The target was the HTH OST-type domain of bovine Tudor domain-containing protein 7. The site considered here was a mostly helical surface, bordered by loops, that mixed charged and nonpolar side chains.

Target sequence: MPGDFKEKVAELLVKYSSGLWASALPKTFEDMYKVKLPEDALKNLDLLSDVCTVDYISGNPQKAILYAKL

Starting nanobody (VHH): DVQLVESGGGLVQPGGSLRLSCAASGFTVSDATMSWFRQAPGKEREFIGAILRITGGTYYADSEKGRFTISRDNSKNTLYLQMNSLRPEDTAVYYCAALRRLRSGGLSFYLYWGQGTLVTVSS

The predicted pose of the binder on its target:
């Protein structure tokens, strides 16, 4: 797994200190870095858990909020 | 020990300019994503812009285009915010922040904050 995209996610979340909906991550990532987010990150947000906090809402995997770690 | 110390805040008249500094210790600013935020009274903290570690380039909030410039001086380990054409609405406490990579056998990223410097824009 390329560690490069994980650091980019951590860096992106600096801008969204109040959190970013996981559903907005692909577009936000592409706008900032001009490359697409790897599909594996979209399918399994737990792959990002070492570089951000993932908060699942109501057990729905498509209702997650991502935060920068403090 | 990581420390971020903002300075350069003060009272300035509308239309004026001010340069804020953020002196970093305990890490090298070029090894982190360095950013500026502000918080006006009664409002949520607002992102202004950043120098991204990965690209080395600057990235600004859409609302701040054209008036504010972020730079750094690696020889002084210091981040700057140049603010021009200041307005009363720019009155806020300004914070710098650092996204640092921490290693203890793995890869982790943590966001560190300074204590802030007050900018007041008023006649």
């Amino acid at each position: 797994m390329p560690g490069d995209f994980k650091e980019k996610v951590a860096e992106l979340l600096v801008k969204y200190s109040s959190g970013l909906w996981a559903s907005a991550l692909p577009k936000t990532f592409e706008d900032m870095y001009k490359v697409k987010l790897p599909e594996d990150a979209l399918k399994n947000l737990d792959l990002l858990s070492d570089v951000c906090t993932v908060d699942y809402i109501s057990g729905n995997p498509q209702k997650a909020i991502l935060y920068a770690k403090l | 020990d990581v420390q971020l110390v903002e300075s350069g805040g003060g009272l300035v008249q509308p239309g004026g300019s001010l340069r804020l500094s953020c002196a970093a210790s305990g890490f090298t600013v070029s090894d982190a994503t360095m950013s500026w935020f502000r918080q006006a009274p009664g409002k949520e903290r607002e992102f202004i812009g950043a120098i991204l570690r990965i690209t080395g380039g600057t990235y600004y909030a859409d609302s701040e285009k054209g008036r504010f410039t972020i730079s750094r001086d690696n020889s002084k380990n210091t981040l700057y915010l140049q603010m021009n054409s200041l307005r009363p609405e720019d009155t806020a406490v300004y914070y710098c922040a650092a996204l640092r990579r921490l290693r203890s056998g793995g890869l982790s990223f943590y966001l560190y904050w300074g204590q802030g410097t007050l900018v007041t824009v008023s006649s």

Residues are numbered sequentially along each chain, not by an antibody scheme. Every structure and outcome here reflects a computational prediction rather than a laboratory measurement.

## Step 1: positions 54 and 110

The predicted interface for p.Ile54Val/p.Tyr110Lys was likely better than that of the starting design. The starting nanobody could not be placed reliably on the target, but this variant could. In CDR2, Val54 lay against target Glu7, Lys8 and Glu11 and made a backbone hydrogen bond to Glu11. Lys110, in CDR3, had no consistent contact. The smaller valine may have fitted better beside the helix, although neither substitution was tested alone. Both were kept.

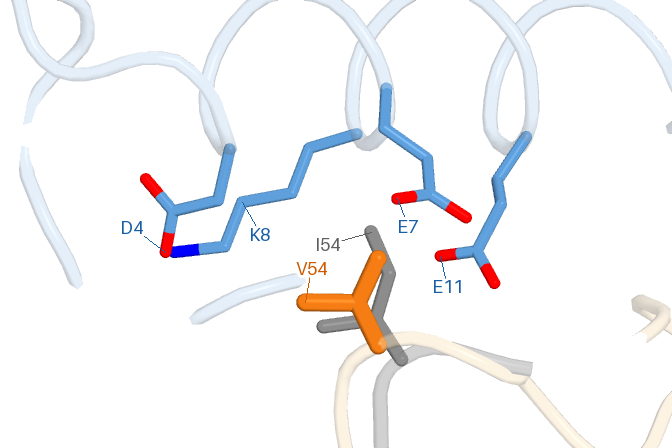
Close-up of p.Ile54Val, with the old side chain gray, the new one orange, and target Asp4, Glu7, Lys8 and Glu11 blue. In every panel, a dashed line is a polar contact in that particular model; the text follows the consensus of the predictions, so the two can differ.

## Step 2: positions 29 and 30

With p.Val29Ile/p.Ser30Thr in place, the binder was predicted to slightly underperform the best design so far. Neither CDR1 position engaged the target steadily, before or after. Contacts shifted elsewhere: for example, binder Asp62 gained a salt bridge to target Lys15, while binder Tyr59 lost its hydrogen bond to that lysine. These trades did not clearly explain the small decline, and the pair was dropped.

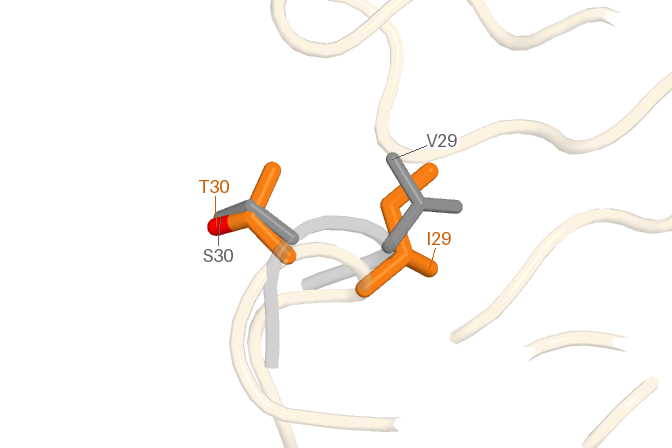
Close-up of p.Val29Ile/p.Ser30Thr, with no target residue near enough to be drawn.

## Step 3: positions 52 and 108

Variant p.Leu52Arg/p.Ser108Arg was modelled as a greatly improved binder. In CDR2, Leu52 had rested against target Glu11, Met32 and Tyr33. Arg52 kept the Tyr33 contact and formed a salt bridge with Glu11. In CDR3, Ser108 had no regular partner, and Arg108 only grazed target Asp50.

Arginine offers a long stem for packing and a positive tip, which plausibly suited a glutamate lying beside an aromatic ring. Still, the gain belonged to the pair, and other contacts moved too. Framework Phe47 and Tyr60 reached target Val14 and Lys15, respectively, while binder Val54 lost some packing. Both substitutions were carried forward.

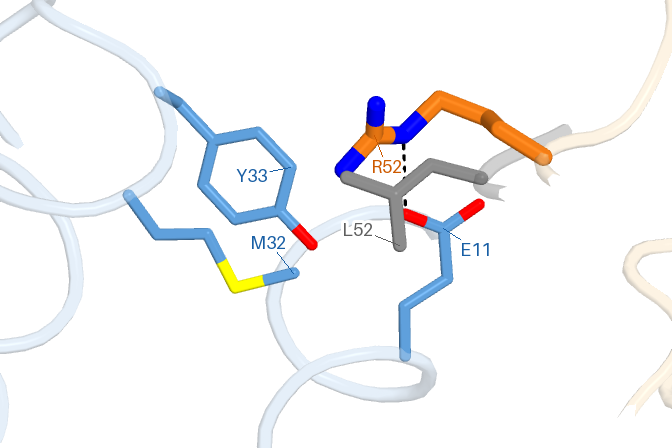
Close-up of p.Leu52Arg with target Glu11, Met32 and Tyr33.

## Step 4: positions 29 and 107

The computed interface for p.Val29Ile/p.Leu107Ser was likely better than that of the best design so far. Binder position 29 again made no lasting contact. In CDR3, Leu107 had leaned on target Gly3 and Lys6, whereas Ser107 sat against target Asp50 and hydrogen-bonded to it. Binder Arg108 also settled onto Asp50. A small hydroxyl side chain is a natural partner for a carboxylate, which may explain the gain, though its effect was not isolated. Both substitutions stayed.

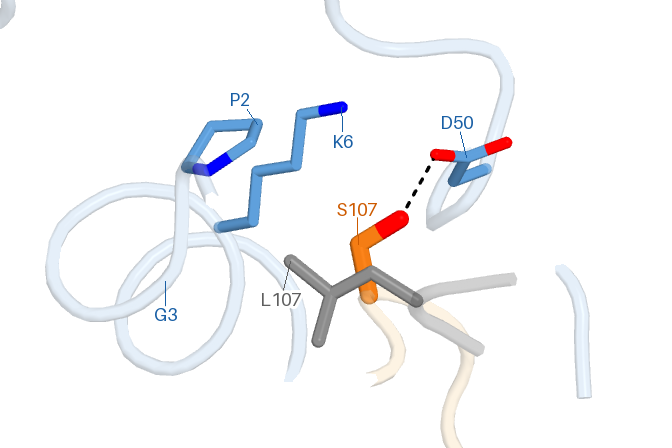
Close-up of p.Leu107Ser with target Pro2, Gly3, Lys6 and Asp50.

## Step 5: positions 104 and 107

With p.Ser104Pro/p.Ser107Thr, the binder was expected to match the best design so far. CDR3 position 104 had no stable contact as either residue. Thr107 preserved the hydrogen bond and packing with target Asp50 and also touched target Lys6, while binder Arg108 gained a hydrogen bond to the Asp50 backbone. Threonine's hydroxyl apparently served as serine's had, but the added contacts brought no clear benefit. The pair was not adopted.

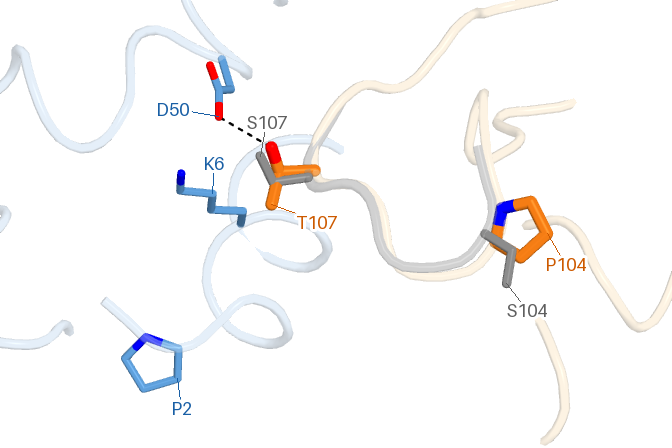
Close-up of p.Ser104Pro/p.Ser107Thr with target Pro2, Lys6 and Asp50.

## Step 6: positions 52 and 109

Variant p.Arg52Trp/p.Phe109Lys behaved in the prediction as a severely compromised binder. Binder Arg52 had bridged to target Glu11, despite the like charge of target Lys8 nearby. Phe109, in CDR3, had covered target Glu7, Ala10 and Val51. The variant had no dependable placement and was discarded. Losing the salt bridge, or putting a charge on a largely nonpolar patch, could each have been responsible.

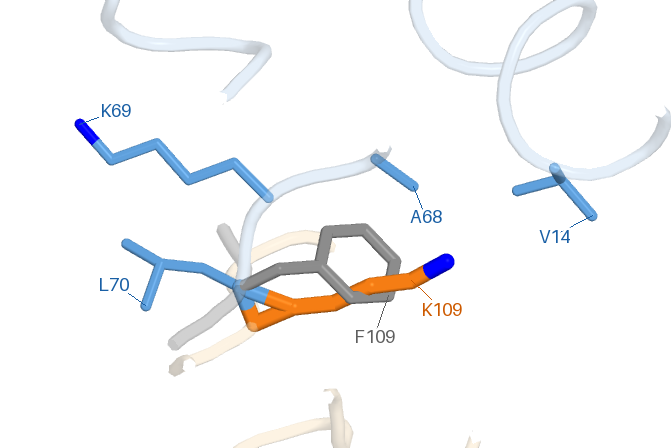
Close-up of p.Phe109Lys, with the old binder overlaid on the new pose, beside target Val14, Ala68, Lys69 and Leu70.

## Step 7: positions 52 and 53

The predicted interface for p.Arg52Tyr/p.Arg53Val was likely far worse than that of the best design so far. The two CDR2 arginines had formed salt bridges, Arg52 with target Glu11 and Arg53 with target Glu7. These glutamates lie about one helical turn apart, and neutral replacements presumably left their charges unmatched. No convincing binding geometry remained, so both arginines were retained.

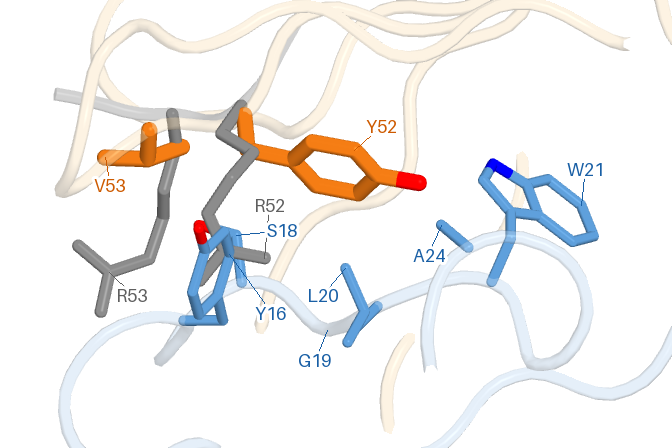
Close-up of p.Arg52Tyr/p.Arg53Val, with the old binder overlaid on the new pose, beside target residues including Tyr16, Leu20 and Trp21.

## Step 8: positions 59 and 109

With p.Tyr59Ser/p.Phe109Lys in place, the binder was predicted to fall far short of the best design so far. Tyr59, in CDR2, had lain against target Lys15 and Met32, and binder Phe109 against the patch around target Ala10. With both rings gone, the binder's position became uncertain. Lost packing was a likely cause, but the share due to each position was unknown. Neither substitution was kept.

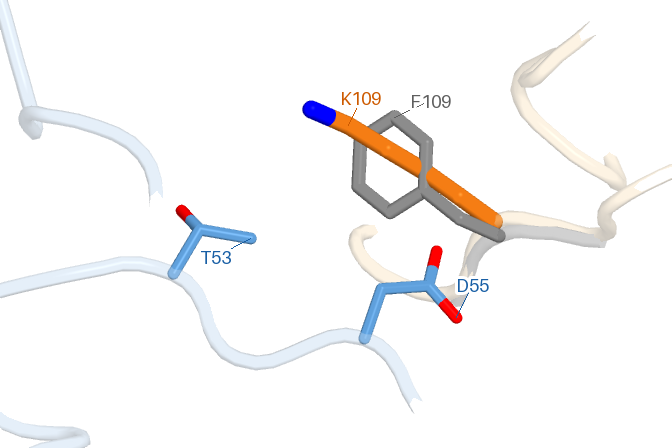
Close-up of p.Phe109Lys, with the old binder overlaid on the new pose, beside target Thr53 and Asp55.

## Step 9: position 109

Variant p.Phe109Tyr was modelled as a much poorer binder than the best design so far. It added only a hydroxyl to the ring that had contacted target Glu7, Ala10 and Val51, yet the complex could no longer be predicted with confidence. Burying a hydroxyl can be costly, but the contacts did not establish why this design responded so strongly. Phenylalanine stayed.

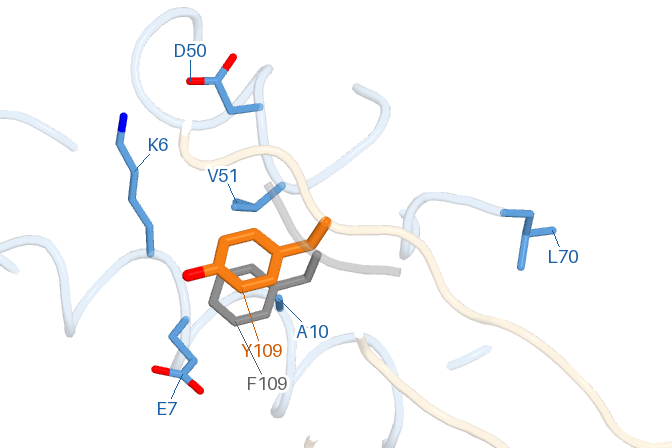
Close-up of p.Phe109Tyr with target Lys6, Glu7, Ala10, Asp50, Val51 and Leu70.

## Step 10: positions 99 and 107

The computed interface for p.Leu99Gly/p.Ser107Asp was likely far worse than that of the best design so far. In CDR3, Leu99 had nestled against target Ala10, Glu11 and Val14, and Ser107 had hydrogen-bonded to target Asp50. Glycine removed a nonpolar side chain, and aspartate would have faced a like charge. Either might explain why no reliable arrangement emerged, and the pair was rejected.

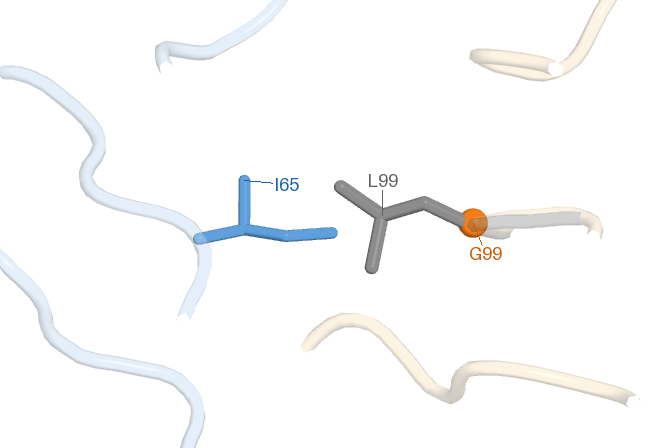
Close-up of p.Leu99Gly, with the old binder overlaid on the new pose, beside target Ile65.

## Step 11: positions 53 and 109

With p.Arg53His/p.Phe109Asp, the binder was expected to underperform the best design so far by a wide margin. Binder Arg53 and Phe109 had both contacted target Glu7, and the variant found no trustworthy placement. Mostly neutral histidine would replace the salt bridge poorly, while aspartate would give up ring packing and might repel the glutamate. Both were set aside.

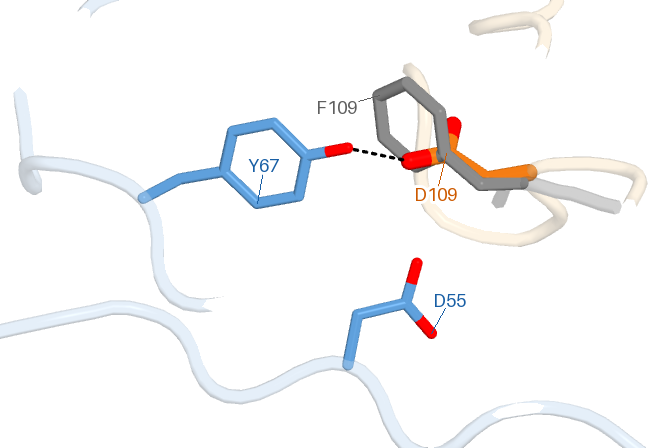
Close-up of p.Phe109Asp, with the old binder overlaid on the new pose, beside target Asp55 and Tyr67.

## Step 12: position 35

Variant p.Ser35Asn behaved in the prediction as an improved binder. This CDR1 residue only brushed target Val14, whether serine or asparagine, so the contacts did not explain the gain. The larger amide might have supported neighbouring binder residues, but that was conjecture. Asn35 joined the best design so far.

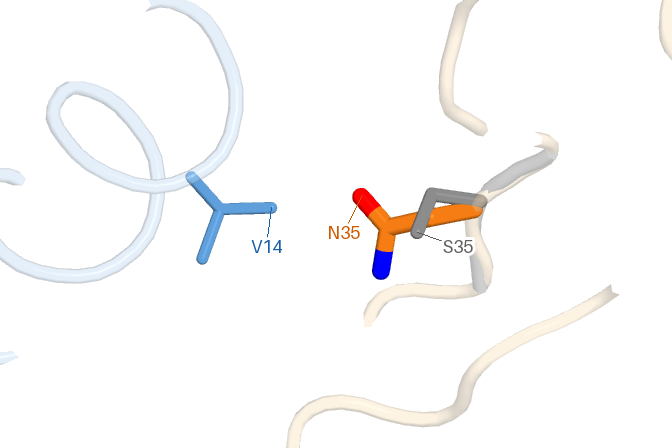
Close-up of p.Ser35Asn with target Val14.

## Step 13: positions 52 and 108

The predicted interface for p.Arg52Thr/p.Arg108Ser was likely far worse than that of the best design so far. Binder Arg52 had paired with target Glu11 and touched Tyr33, while binder Arg108 had rested on target Asp50. Short, neutral side chains probably lacked the reach and charge to replace them. The variant had no credible binding mode and was dropped.

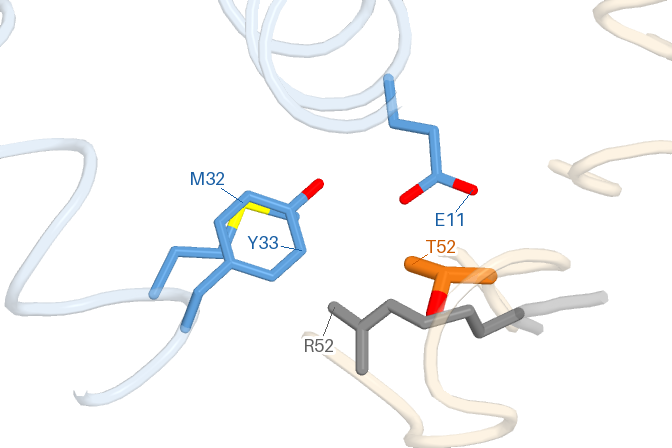
Close-up of p.Arg52Thr with target Glu11, Met32 and Tyr33.

## Step 14: positions 99 and 108

With p.Leu99Ile/p.Arg108His in place, the binder was predicted to trail far behind the best design so far. Binder Leu99 had fitted against target Ala10, Glu11 and Val14, and binder Arg108 against target Asp50; afterwards the docking was unresolved. Isoleucine branches closer to the backbone than leucine, and histidine carries little charge, so shape, charge or both may have mattered. Neither was adopted.

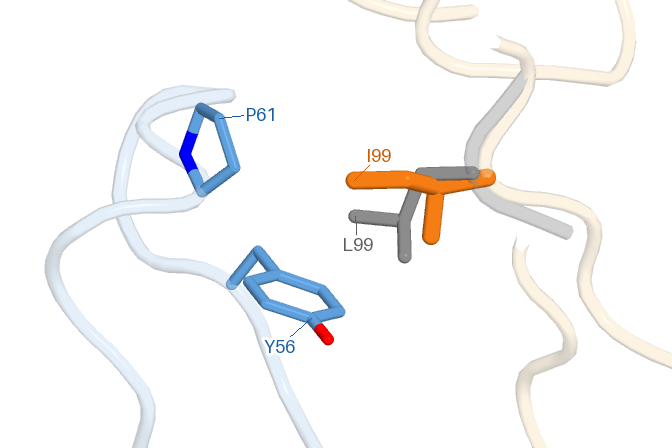
Close-up of p.Leu99Ile, with the old binder overlaid on the new pose, beside target Tyr56 and Pro61.

## Step 15: positions 29 and 109

Variant p.Ile29Leu/p.Phe109Tyr was modelled as a binder about equivalent to the best design so far. Binder position 29 still had no steady partner, and Tyr109 covered target Glu7, Ala10 and Val51 as phenylalanine had. Binder Arg53 gained packing on target Glu7, but binder Ser107 lost its hydrogen bond to target Asp50, and binder Leu111 left target Val14.

The same tyrosine had fared far worse in step 9, before binder Asn35 and Leu29 were present. Its effect may therefore have depended on the surrounding sequence, or reflected uncertainty in the predictions. The pair was not carried forward.

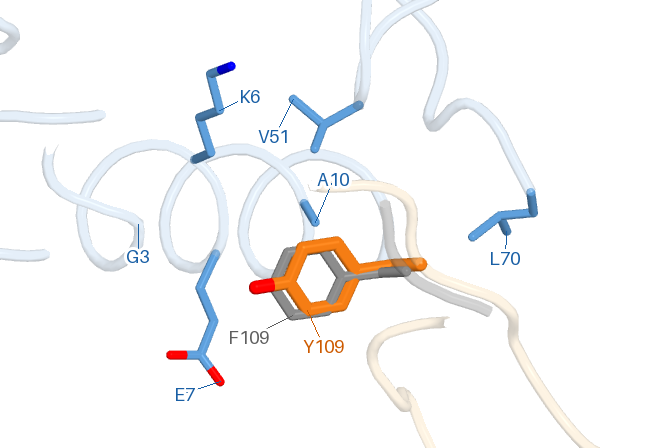
Close-up of p.Phe109Tyr with target Gly3, Lys6, Glu7, Ala10, Val51 and Leu70.

## Step 16: position 33

The computed interface for p.Thr33Arg was likely far worse than that of the best design so far. Thr33, in CDR1, had sat against target Glu11 and hydrogen-bonded to it. With arginine there, the binder could not be positioned reliably. Although its charge complemented glutamate, it was perhaps too long for the space, or crowded binder Arg52 at the same partner. Threonine was retained.

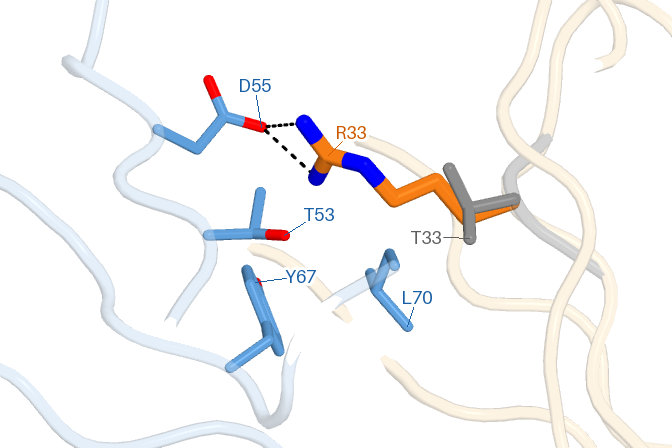
Close-up of p.Thr33Arg, with the old binder overlaid on the new pose, beside target Thr53, Asp55, Tyr67 and Leu70.

## The design and its interface

The overall best design came from step 12 and carried p.Val29Ile/p.Ser35Asn/p.Leu52Arg/p.Ile54Val/p.Leu107Ser/p.Ser108Arg/p.Tyr110Lys. It was predicted to be far better than the start, with moderate confidence in its interface.

Final sequence: DVQLVESGGGLVQPGGSLRLSCAASGFTISDATMNWFRQAPGKEREFIGAIRRVTGGTYYADSEKGRFTISRDNSKNTLYLQMNSLRPEDTAVYYCAALRRLRSGGSRFKLYWGQGTLVTVSS

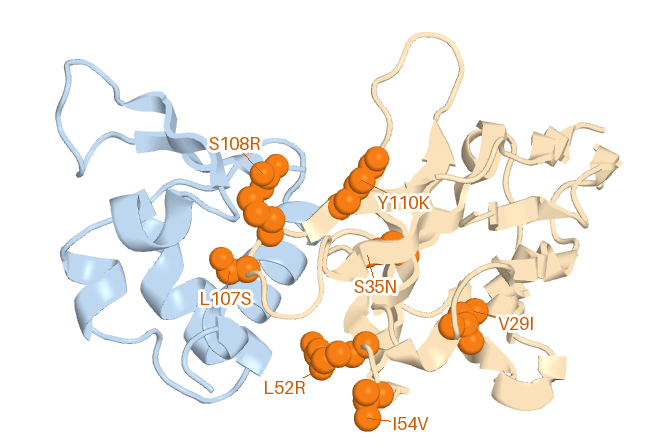
The whole final complex, with the target pale blue, the binder pale orange, and side chains that differ from the start as orange spheres.

The predictions favored a binder that answered the target's acidic residues with side chains of suitable length. That meant arginines at 52 and 53 for target Glu11 and Glu7, a small hydrogen-bonding threonine at 33 for Glu11, and serine or threonine at 107, beside Arg108, for target Asp50.

For nonpolar packing, they favored leucine at 99 over target Ala10 and Val14, and an aromatic ring at 109, most dependably phenylalanine, over target Ala10 and Val51. Binder Phe37, Phe47 and Leu111 also surrounded Val14, while binder Tyr59, Tyr60 and Asp62 held target Lys15, though none of these was tested alone. Asparagine was preferred at binder position 35 for unclear reasons.

The predictions disfavored arginine at binder position 33. They also went against variants that removed the CDR2 arginines, put a charge at 109, replaced Leu99 or placed an acid at 107, although those warnings all came from paired substitutions.